# Substitutions in a minibinder against an Actinomadura I36 protein

The target was a peptidase inhibitor family I36 protein from Actinomadura.

Target sequence: MTVIMAATMGAALPPGAPSVPSTSPSVPHENYGNVGDIPKCRPGHVCAAVAYDGKYHVFDFYRYGTYRLSNWRGRGALVNEQAGGAAARIYDRSGAETACVAAGTATAGADWNRAAKIKLTTVRC

Starting binder sequence: QLLRFLLRNFDGLVAVAAAEKIIRSSDSEEDRREAREFLRKMRNGELTLEEFRRFSRKFSEAVEDAAAELFGEN

Folding the sequences together gives this model.
């Protein structure tokens, strides 16, 4: 009786629904209905926006390192508020670098369909 | 693009794209002039937050269209 109720409450997503964008390792992220509701990217951080299900999923990266992207699709943007010459680099599945976003800059029109990883690094673009 | 403080926010990126679209394709010379002035002030660091908000409200359809193009699910 109780076991049946627990099983039914774990229902999966509807068939055909695209999987939710995520990263590994995980980073803080929030969803926003309007682009104007997205808060400023914090000093020292990198913020990436991914469209999904009519919302903007915004991921907040802080530590240097490489983050694998899962289920990132469409176009979006990345804002690099890191200090100095730190860079946010985007790589495709073959390991080729497709973009380098310098500290204190941003890019729009990022192609998340191709992106496999984001790397936060001290090496300048 | 190394534009000032507003381009380091997602709404600033969208507003620039909207202004560029107005300059490129609007039938209204007054609106094109206003969009050029918006970009000039932003580039020169002269744009106030109130001017940014006024532009975004006045051209809200262009702003929404630009957001859809930049973050397109389309």
């Amino acid at each position: 009786m109780t076991v049946i109720m627990a099983a039914t409450m774990g229902a999966a997503l509807p068939p055909g629904a695209p999987s939710v964008p995520s990263t590994s390792p995980s980073v803080p992220h929030e969803n926003y209905g309007n682009v104007g509701d997205i808060p400023k990217c914090r000093p020292g951080h990198v913020c990436a926006a991914v469209a999904y299900d009519g919302k903007y999923h915004v991921f907040d990266f802080y530590r240097y390192g490489t983050y694998r992207l899962s289920n990132w699709r469409g176009r979006g943007a990345l804002v690099n508020e890191q200090a100095g010459g730190a860079a946010a680099r985007i790589y495709d599945r073959s390991g080729a670098e497709t973009a380098c976003v310098a500290a204190g800059t941003a890019t729009a029109g990022a192609d998340w369909n191709r992106a496999a990883k984001i790397k936060l690094t001290t090496v300048r673009c | 693009q190394l534009l000032r403080f507003l381009l380091r926010n997602f709404d600033g990126l969208v507003a620039v794209a909207a202004a560029e679209k107005i300059i490129r394709s609007s039938d209204s010379e007054e609106d094109r002039r206003e969009a050029r002035e918006f970009l000039r002030k932003m580039r020169n660091g002269e744009l106030t937050l109130e001017e940014f908000r006024r532009f975004s409200r006045k051209f809200s359809e262009a702003v929404e269209d630009a957001a859809a193009e930049l973050f397109g699910e389309n």

Nothing was measured in a lab: every structure was computed, and each effect was judged from the predicted interface.

## Helices 1 and 2 and the C-terminal end

Carrying D11V/N44S, the binder was probably a stronger binder than the starting design. The start had no reliably predicted placement on the target, whereas this variant settled with V11, in helix 2, against V35 and G36 of a target helix. Binder S44, in helix 3, made no lasting contact. Position 11 was therefore the likelier source of the gain, although the two substitutions were not separated. This variant became the incumbent, the design to build on and compare against.

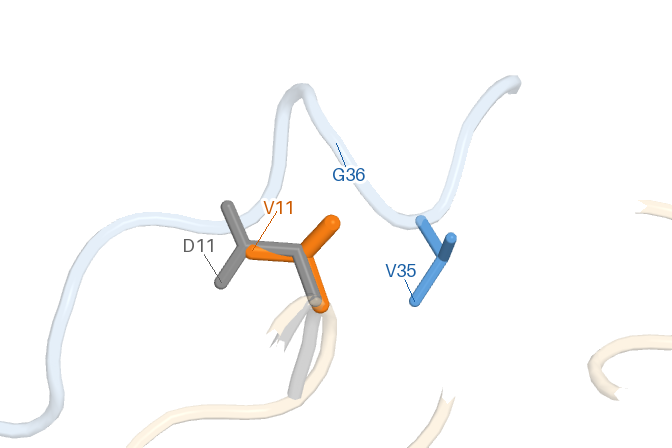
D11V beside target V35 and G36, with the old side chain in gray, the new one in orange and target residues in blue. In every panel, a dashed line is a polar contact in that particular model; only those that persist from model to model count as bonds in the text.

When V11A/L13I/F71N went into the binder, predicted affinity fell sharply. In the incumbent, V11 had touched target V35 and G36, L13 had rested on target A106, and F71, in the C-terminal loop, had lain against target A49, Y56, G76 and A77. The variant had no convincing placement and was dropped. Shrinking one nonpolar side chain and making another polar plausibly cost packing, but no single substitution could be blamed.

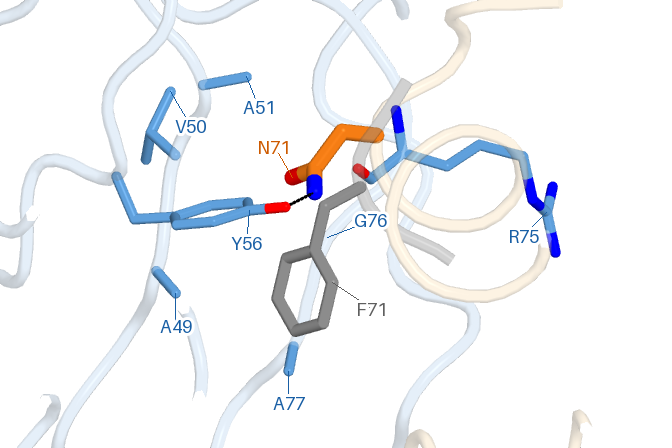
F71N near target A49, Y56, G76 and A77.

With R8K/L13F/F71V made in the incumbent, modelled binding went down steeply. Binder R8, in helix 1, had formed a salt bridge with target E81 and touched target G104, despite the nearby positive charge of target K40. Lysine kept the charge but lacked arginine's broad, hydrogen-bonding tip, while position 13 grew and position 71 shrank. With no dependable complex to inspect, these effects could not be untangled, and the incumbent stayed.

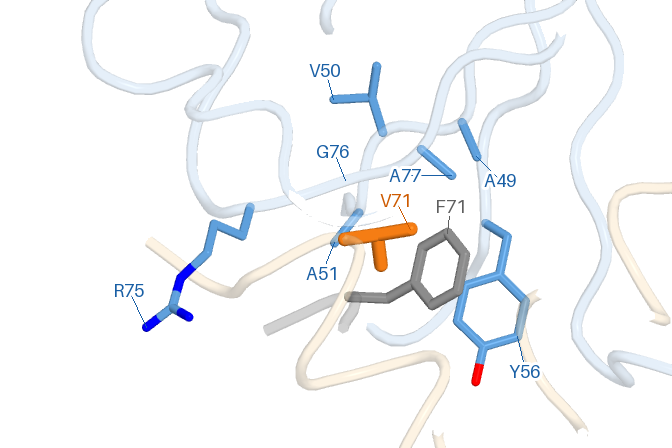
F71V near target A49, A51, Y56 and G76.

Carrying L7R/F10Y/L70V, the binder formed a predicted interaction weaker than the incumbent's. Binder L7 had only grazed target A106, while L70, in helix 5, had touched target A108 and shared a backbone hydrogen bond with target G76. Binder F10 had sat in a nonpolar patch formed by target I38, C47, A48, A49, A77 and V79. Burying a tyrosine hydroxyl there without a partner could be costly, though this remained a guess because the variant could not be placed reliably. It was set aside.

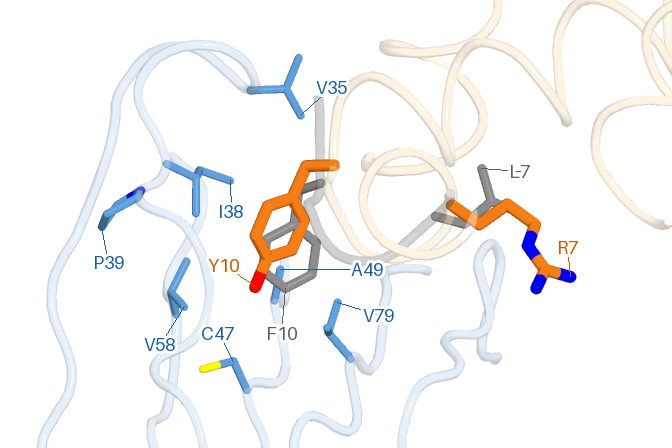
F10Y and L7R with target I38, C47, A49 and V79.

Once R4H/F10V was introduced, the binder was predicted to hold the target more loosely. Binder R4 had made no consistent contact, so suspicion fell on the loss of F10. Valine is hydrophobic too, but it was probably too short to cover the same patch. The binding arrangement became uncertain, and neither substitution was kept.

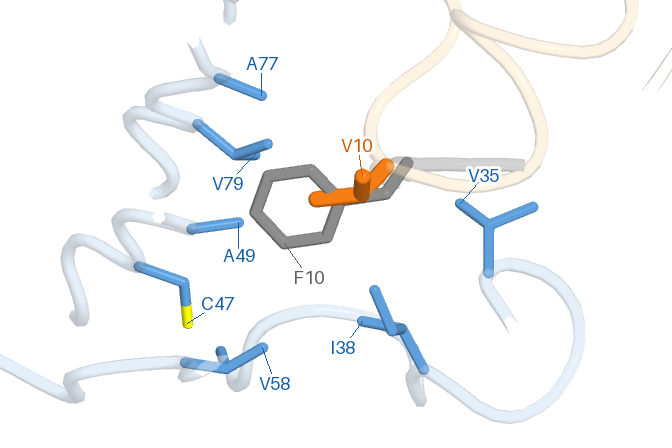
F10V with target I38, C47, A49, A77 and V79.

## Positions 8 to 10 and 69 to 71

Carrying N9T, the binder was probably a stronger binder than the incumbent. In the loop between helices 1 and 2, N9 had made no stable contact, and T9 only brushed target K40. So light a touch hardly explained the gain. Threonine's branched side chain may instead have steadied the loop between binder R8 and F10. This variant became the incumbent.

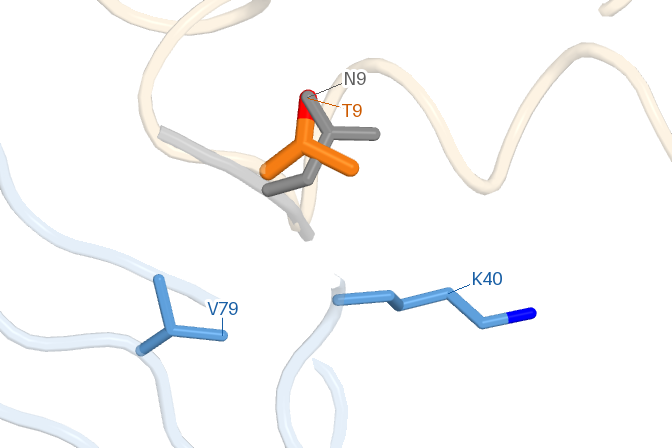
N9T near target K40 and V79.

When L70V alone went into the binder, predicted affinity held about level. Valine kept the contact with target A108 and the hydrogen bond to target G76, which used only backbone atoms. Farther along, binder E73 lost its packing against target A51 and Y52 and its hydrogen bond to the backbone of target D53, at no evident net cost. The incumbent stayed, and the result suggested that L7R or F10Y had caused the earlier decline of L7R/F10Y/L70V.

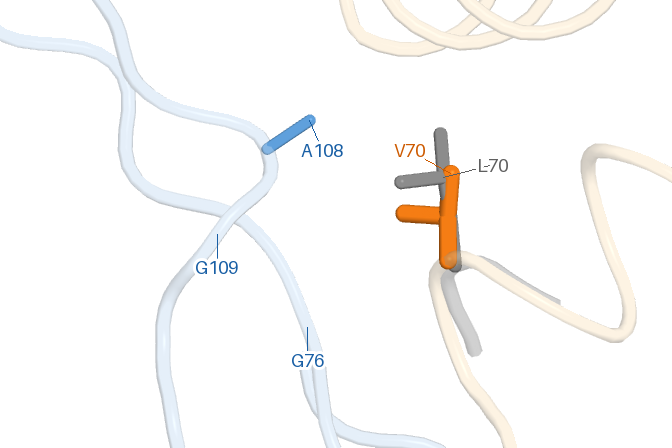
L70V beside target G76, A108 and G109.

With R8G/F10Y made in the incumbent, computed binding went far down. Glycine removed the side chain that had paired with target E81 and may also have loosened helix 1, since its flexibility disfavors helices. Tyrosine again added a polar group to the ring that had occupied the target's nonpolar patch. Either could have left the binder without a well-defined placement, and both were discarded.

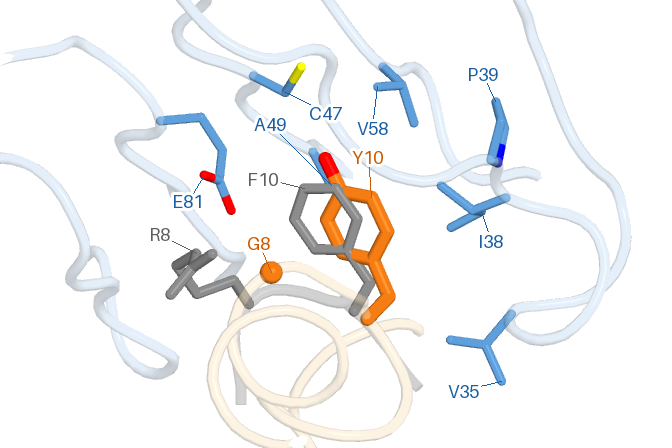
F10Y and R8G with target I38, C47, A49 and E81.

Carrying F71Y, the binder formed a weaker modelled interaction than the incumbent did. The ring still met target Y56, G76 and A77, but left target A49 for V35 and A108. Binder A67 gained a contact with target V35, while L13 lost target A106, and L70 lost both target A108 and its backbone hydrogen bond to target G76. One added hydroxyl had apparently shifted this end of the binder, suggesting little room for a longer, more polar ring. The substitution was not retained.

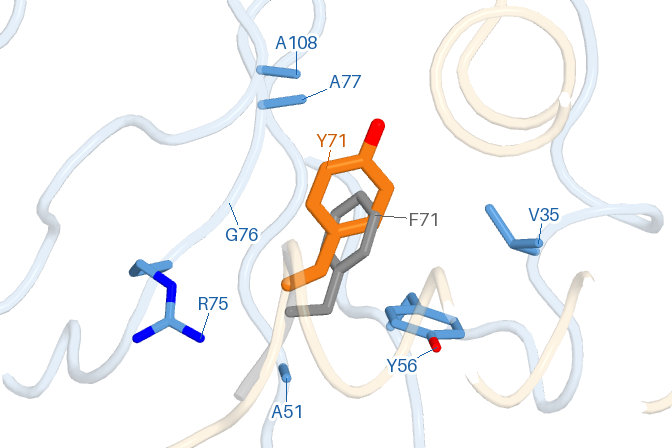
F71Y among target V35, Y56, G76, A77 and A108.

Once F10P was in place, the binder was expected to bind far more loosely. Proline could not match the phenyl ring's reach across the patch around target I38, A49 and V79, and it may also have distorted the backbone at the start of helix 2. No credible complex emerged, and the incumbent stood. As a lone substitution, this gave the most direct evidence that position 10 mattered.

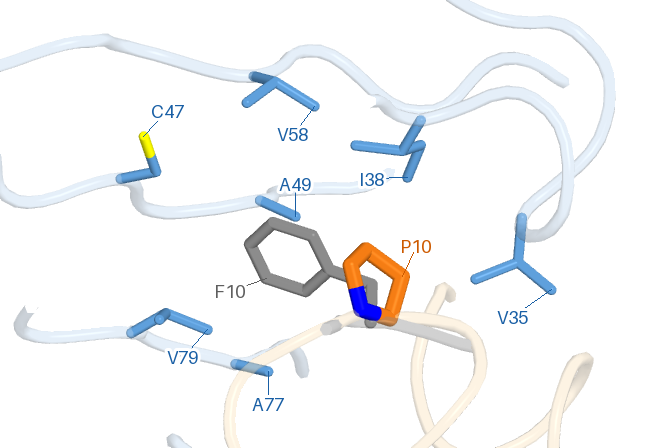
F10P, laid onto the earlier design's pose, with target I38, C47, A49, A77 and V79.

Carrying R8K/E69A, the binder was probably weaker than the incumbent. Binder K8 still lay against target E81 and G104 but no longer formed the salt bridge, so positive charge alone had not reproduced arginine's interaction. In helix 5, E69 had made a backbone hydrogen bond to target R75, which A69 scarcely reached. Either loss could have contributed, and the pair was dropped.

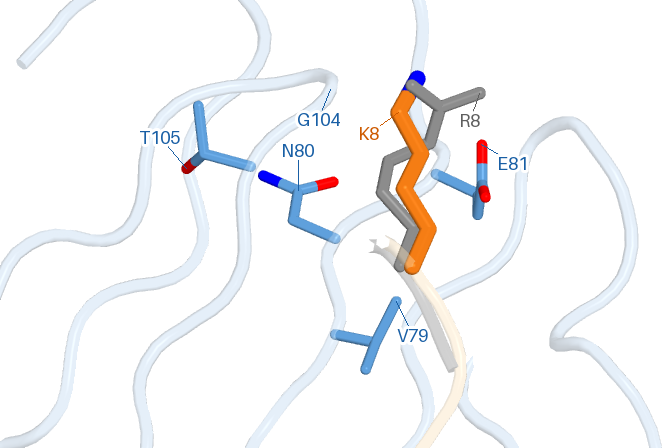
R8K near target E81 and G104.

When E69R/L70V went into the binder, predicted affinity rose. V70 behaved as before, keeping its contacts with target G76 and A108 while binder E73 let go of target A51, Y52 and D53. Because L70V alone had been neutral in the same incumbent, the gain pointed to E69R, at least alongside valine. The contacts did not explain it, since R69 only skimmed target R75, a residue of like charge. Both substitutions entered the incumbent.

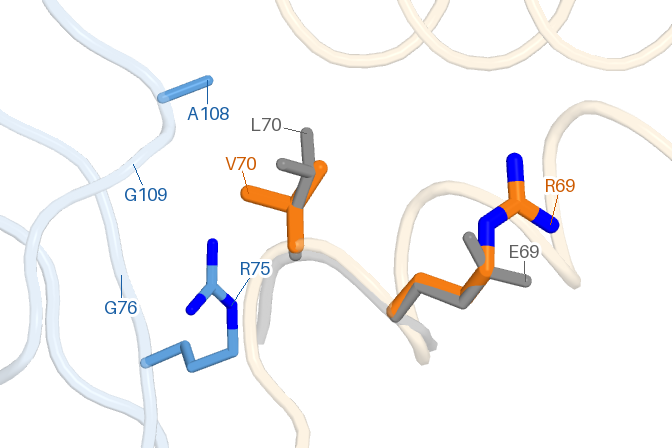
L70V and E69R beside target R75, G76 and A108.

## The N-terminal helices and the C-terminal loop

With L2N/V11E made in this binder, predicted binding went up. Position 2 made no persistent contact before or after, and E11 kept target G36 but lost target V35. The contacts gave no clear reason for the gain, but they argued against position 11 needing a hydrophobic residue, or against charge alone having been the trouble with the original D11. The pair was carried forward.

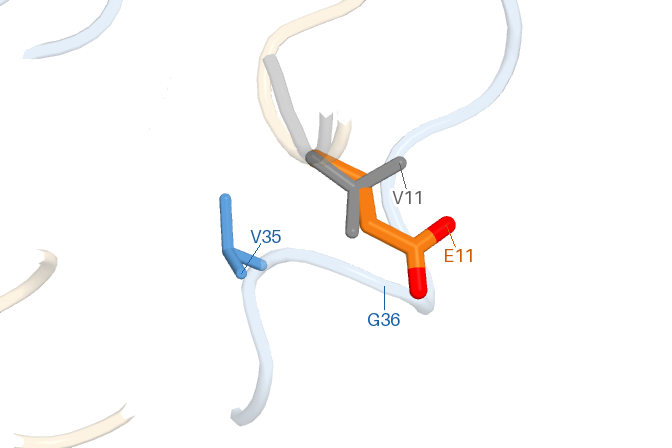
V11E beside target V35 and G36.

Carrying S25E, the binder formed a predicted interaction that roughly matched the incumbent's. Neither serine nor glutamate at this helix 2 position engaged the target, so the added charge was presumably too distant to matter. The incumbent kept S25.

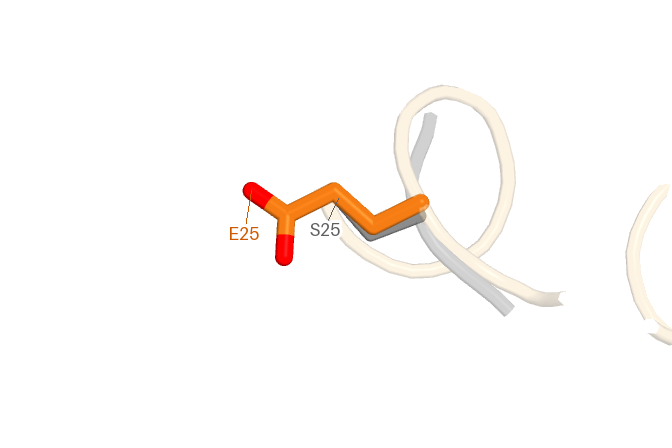
S25E, with no target residue close enough to be drawn.

Once F5Y/E11N/F71I was introduced, the binder was predicted to bind more tightly. In helix 1, Y5 leaned on target K40 as F5 had, while binder N11 touched both target V35 and G36. Binder I71 kept target A49, Y56 and G76, gave up A77, and added V50 and A51. Binder E73 also recovered its packing with target A51 and Y52 and its hydrogen bond to the D53 backbone. Isoleucine may have fitted this target strand better than a flat ring, though the three substitutions shared the credit. All joined the incumbent.

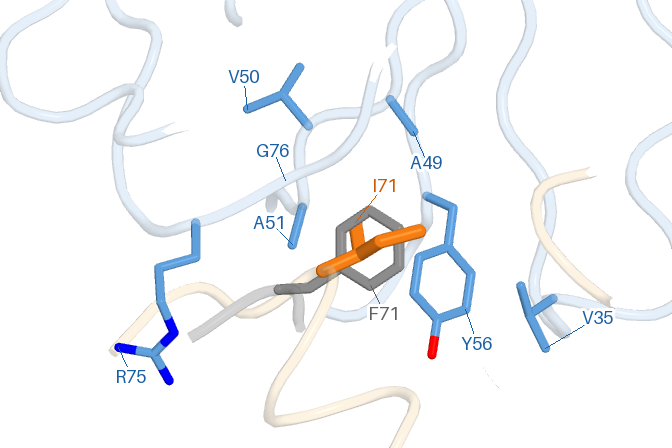
F71I among target A49, V50, A51, Y56 and G76.

Carrying L49Y/I71F, the binder was probably weaker than the incumbent. Binder position 49, in helix 4, had no sustained target contact with either side chain. The restored F71 traded target V50 and A51 for A77, and binder E73 again lost its contacts, although L13 gained one with target A108. This supported a preference for isoleucine at 71, but an indirect effect of L49Y could not be excluded. The variant was not kept.

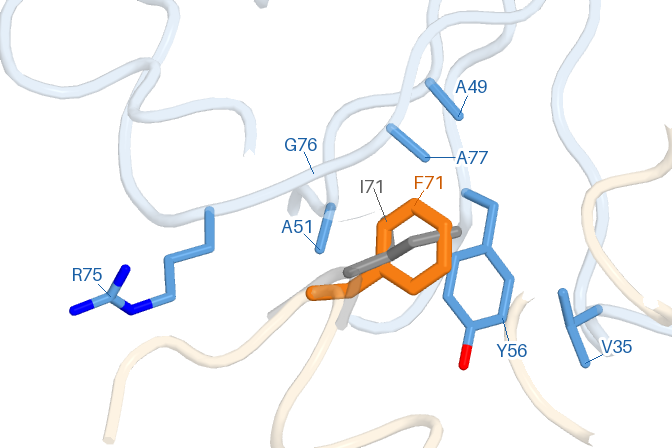
I71F among target A49, A51, Y56, G76 and A77.

## The whole interface

The best design was the variant that introduced F5Y/E11N/F71I. It differed from the start by L2N/F5Y/N9T/D11N/N44S/E69R/L70V/F71I and was predicted to bind far better, with a confidently modelled interface.

Final binder sequence: QNLRYLLRTFNGLVAVAAAEKIIRSSDSEEDRREAREFLRKMRSGELTLEEFRRFSRKFSEAVEDAAARVIGEN

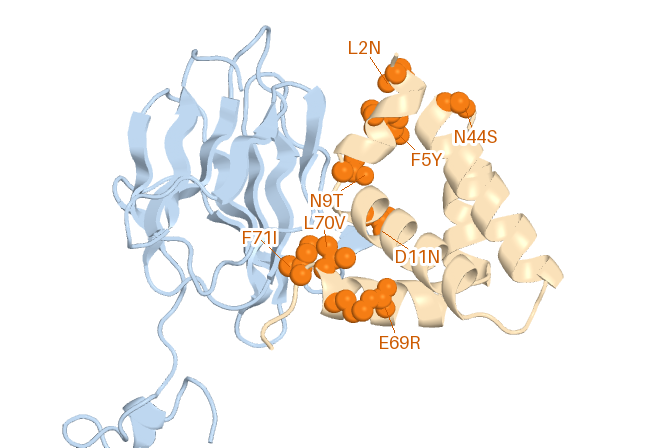
The whole final complex, with the target in pale blue, the binder in pale orange and side chains that differ from the start as orange spheres.

The predictions favored two hydrophobic anchors on the binder: phenylalanine at 10, on the patch around target I38, A49 and V79, and isoleucine at 71, against target A49, V50, A51 and Y56. Around them, they favored arginine at 8 for the salt bridge to target E81, threonine at 9 and arginine at 69. An aromatic residue at 5 lay against target K40, and nonpolar L13 and V14 covered target A106 and V35, respectively.

The binder's backbone also contributed. In the final model, R69 and G72 made backbone hydrogen bonds with target R75, and V70 with target G76, while E73 bonded to the backbone of target D53 and G54. Position 70 accepted leucine or valine, and improved variants carried valine, glutamate or asparagine at 11.

The predictions argued most directly against proline at 10 and tyrosine at 71. With less certainty, because the substitutions came in groups, they also disfavored valine or tyrosine at 10, asparagine or valine at 71, and lysine or glycine at 8.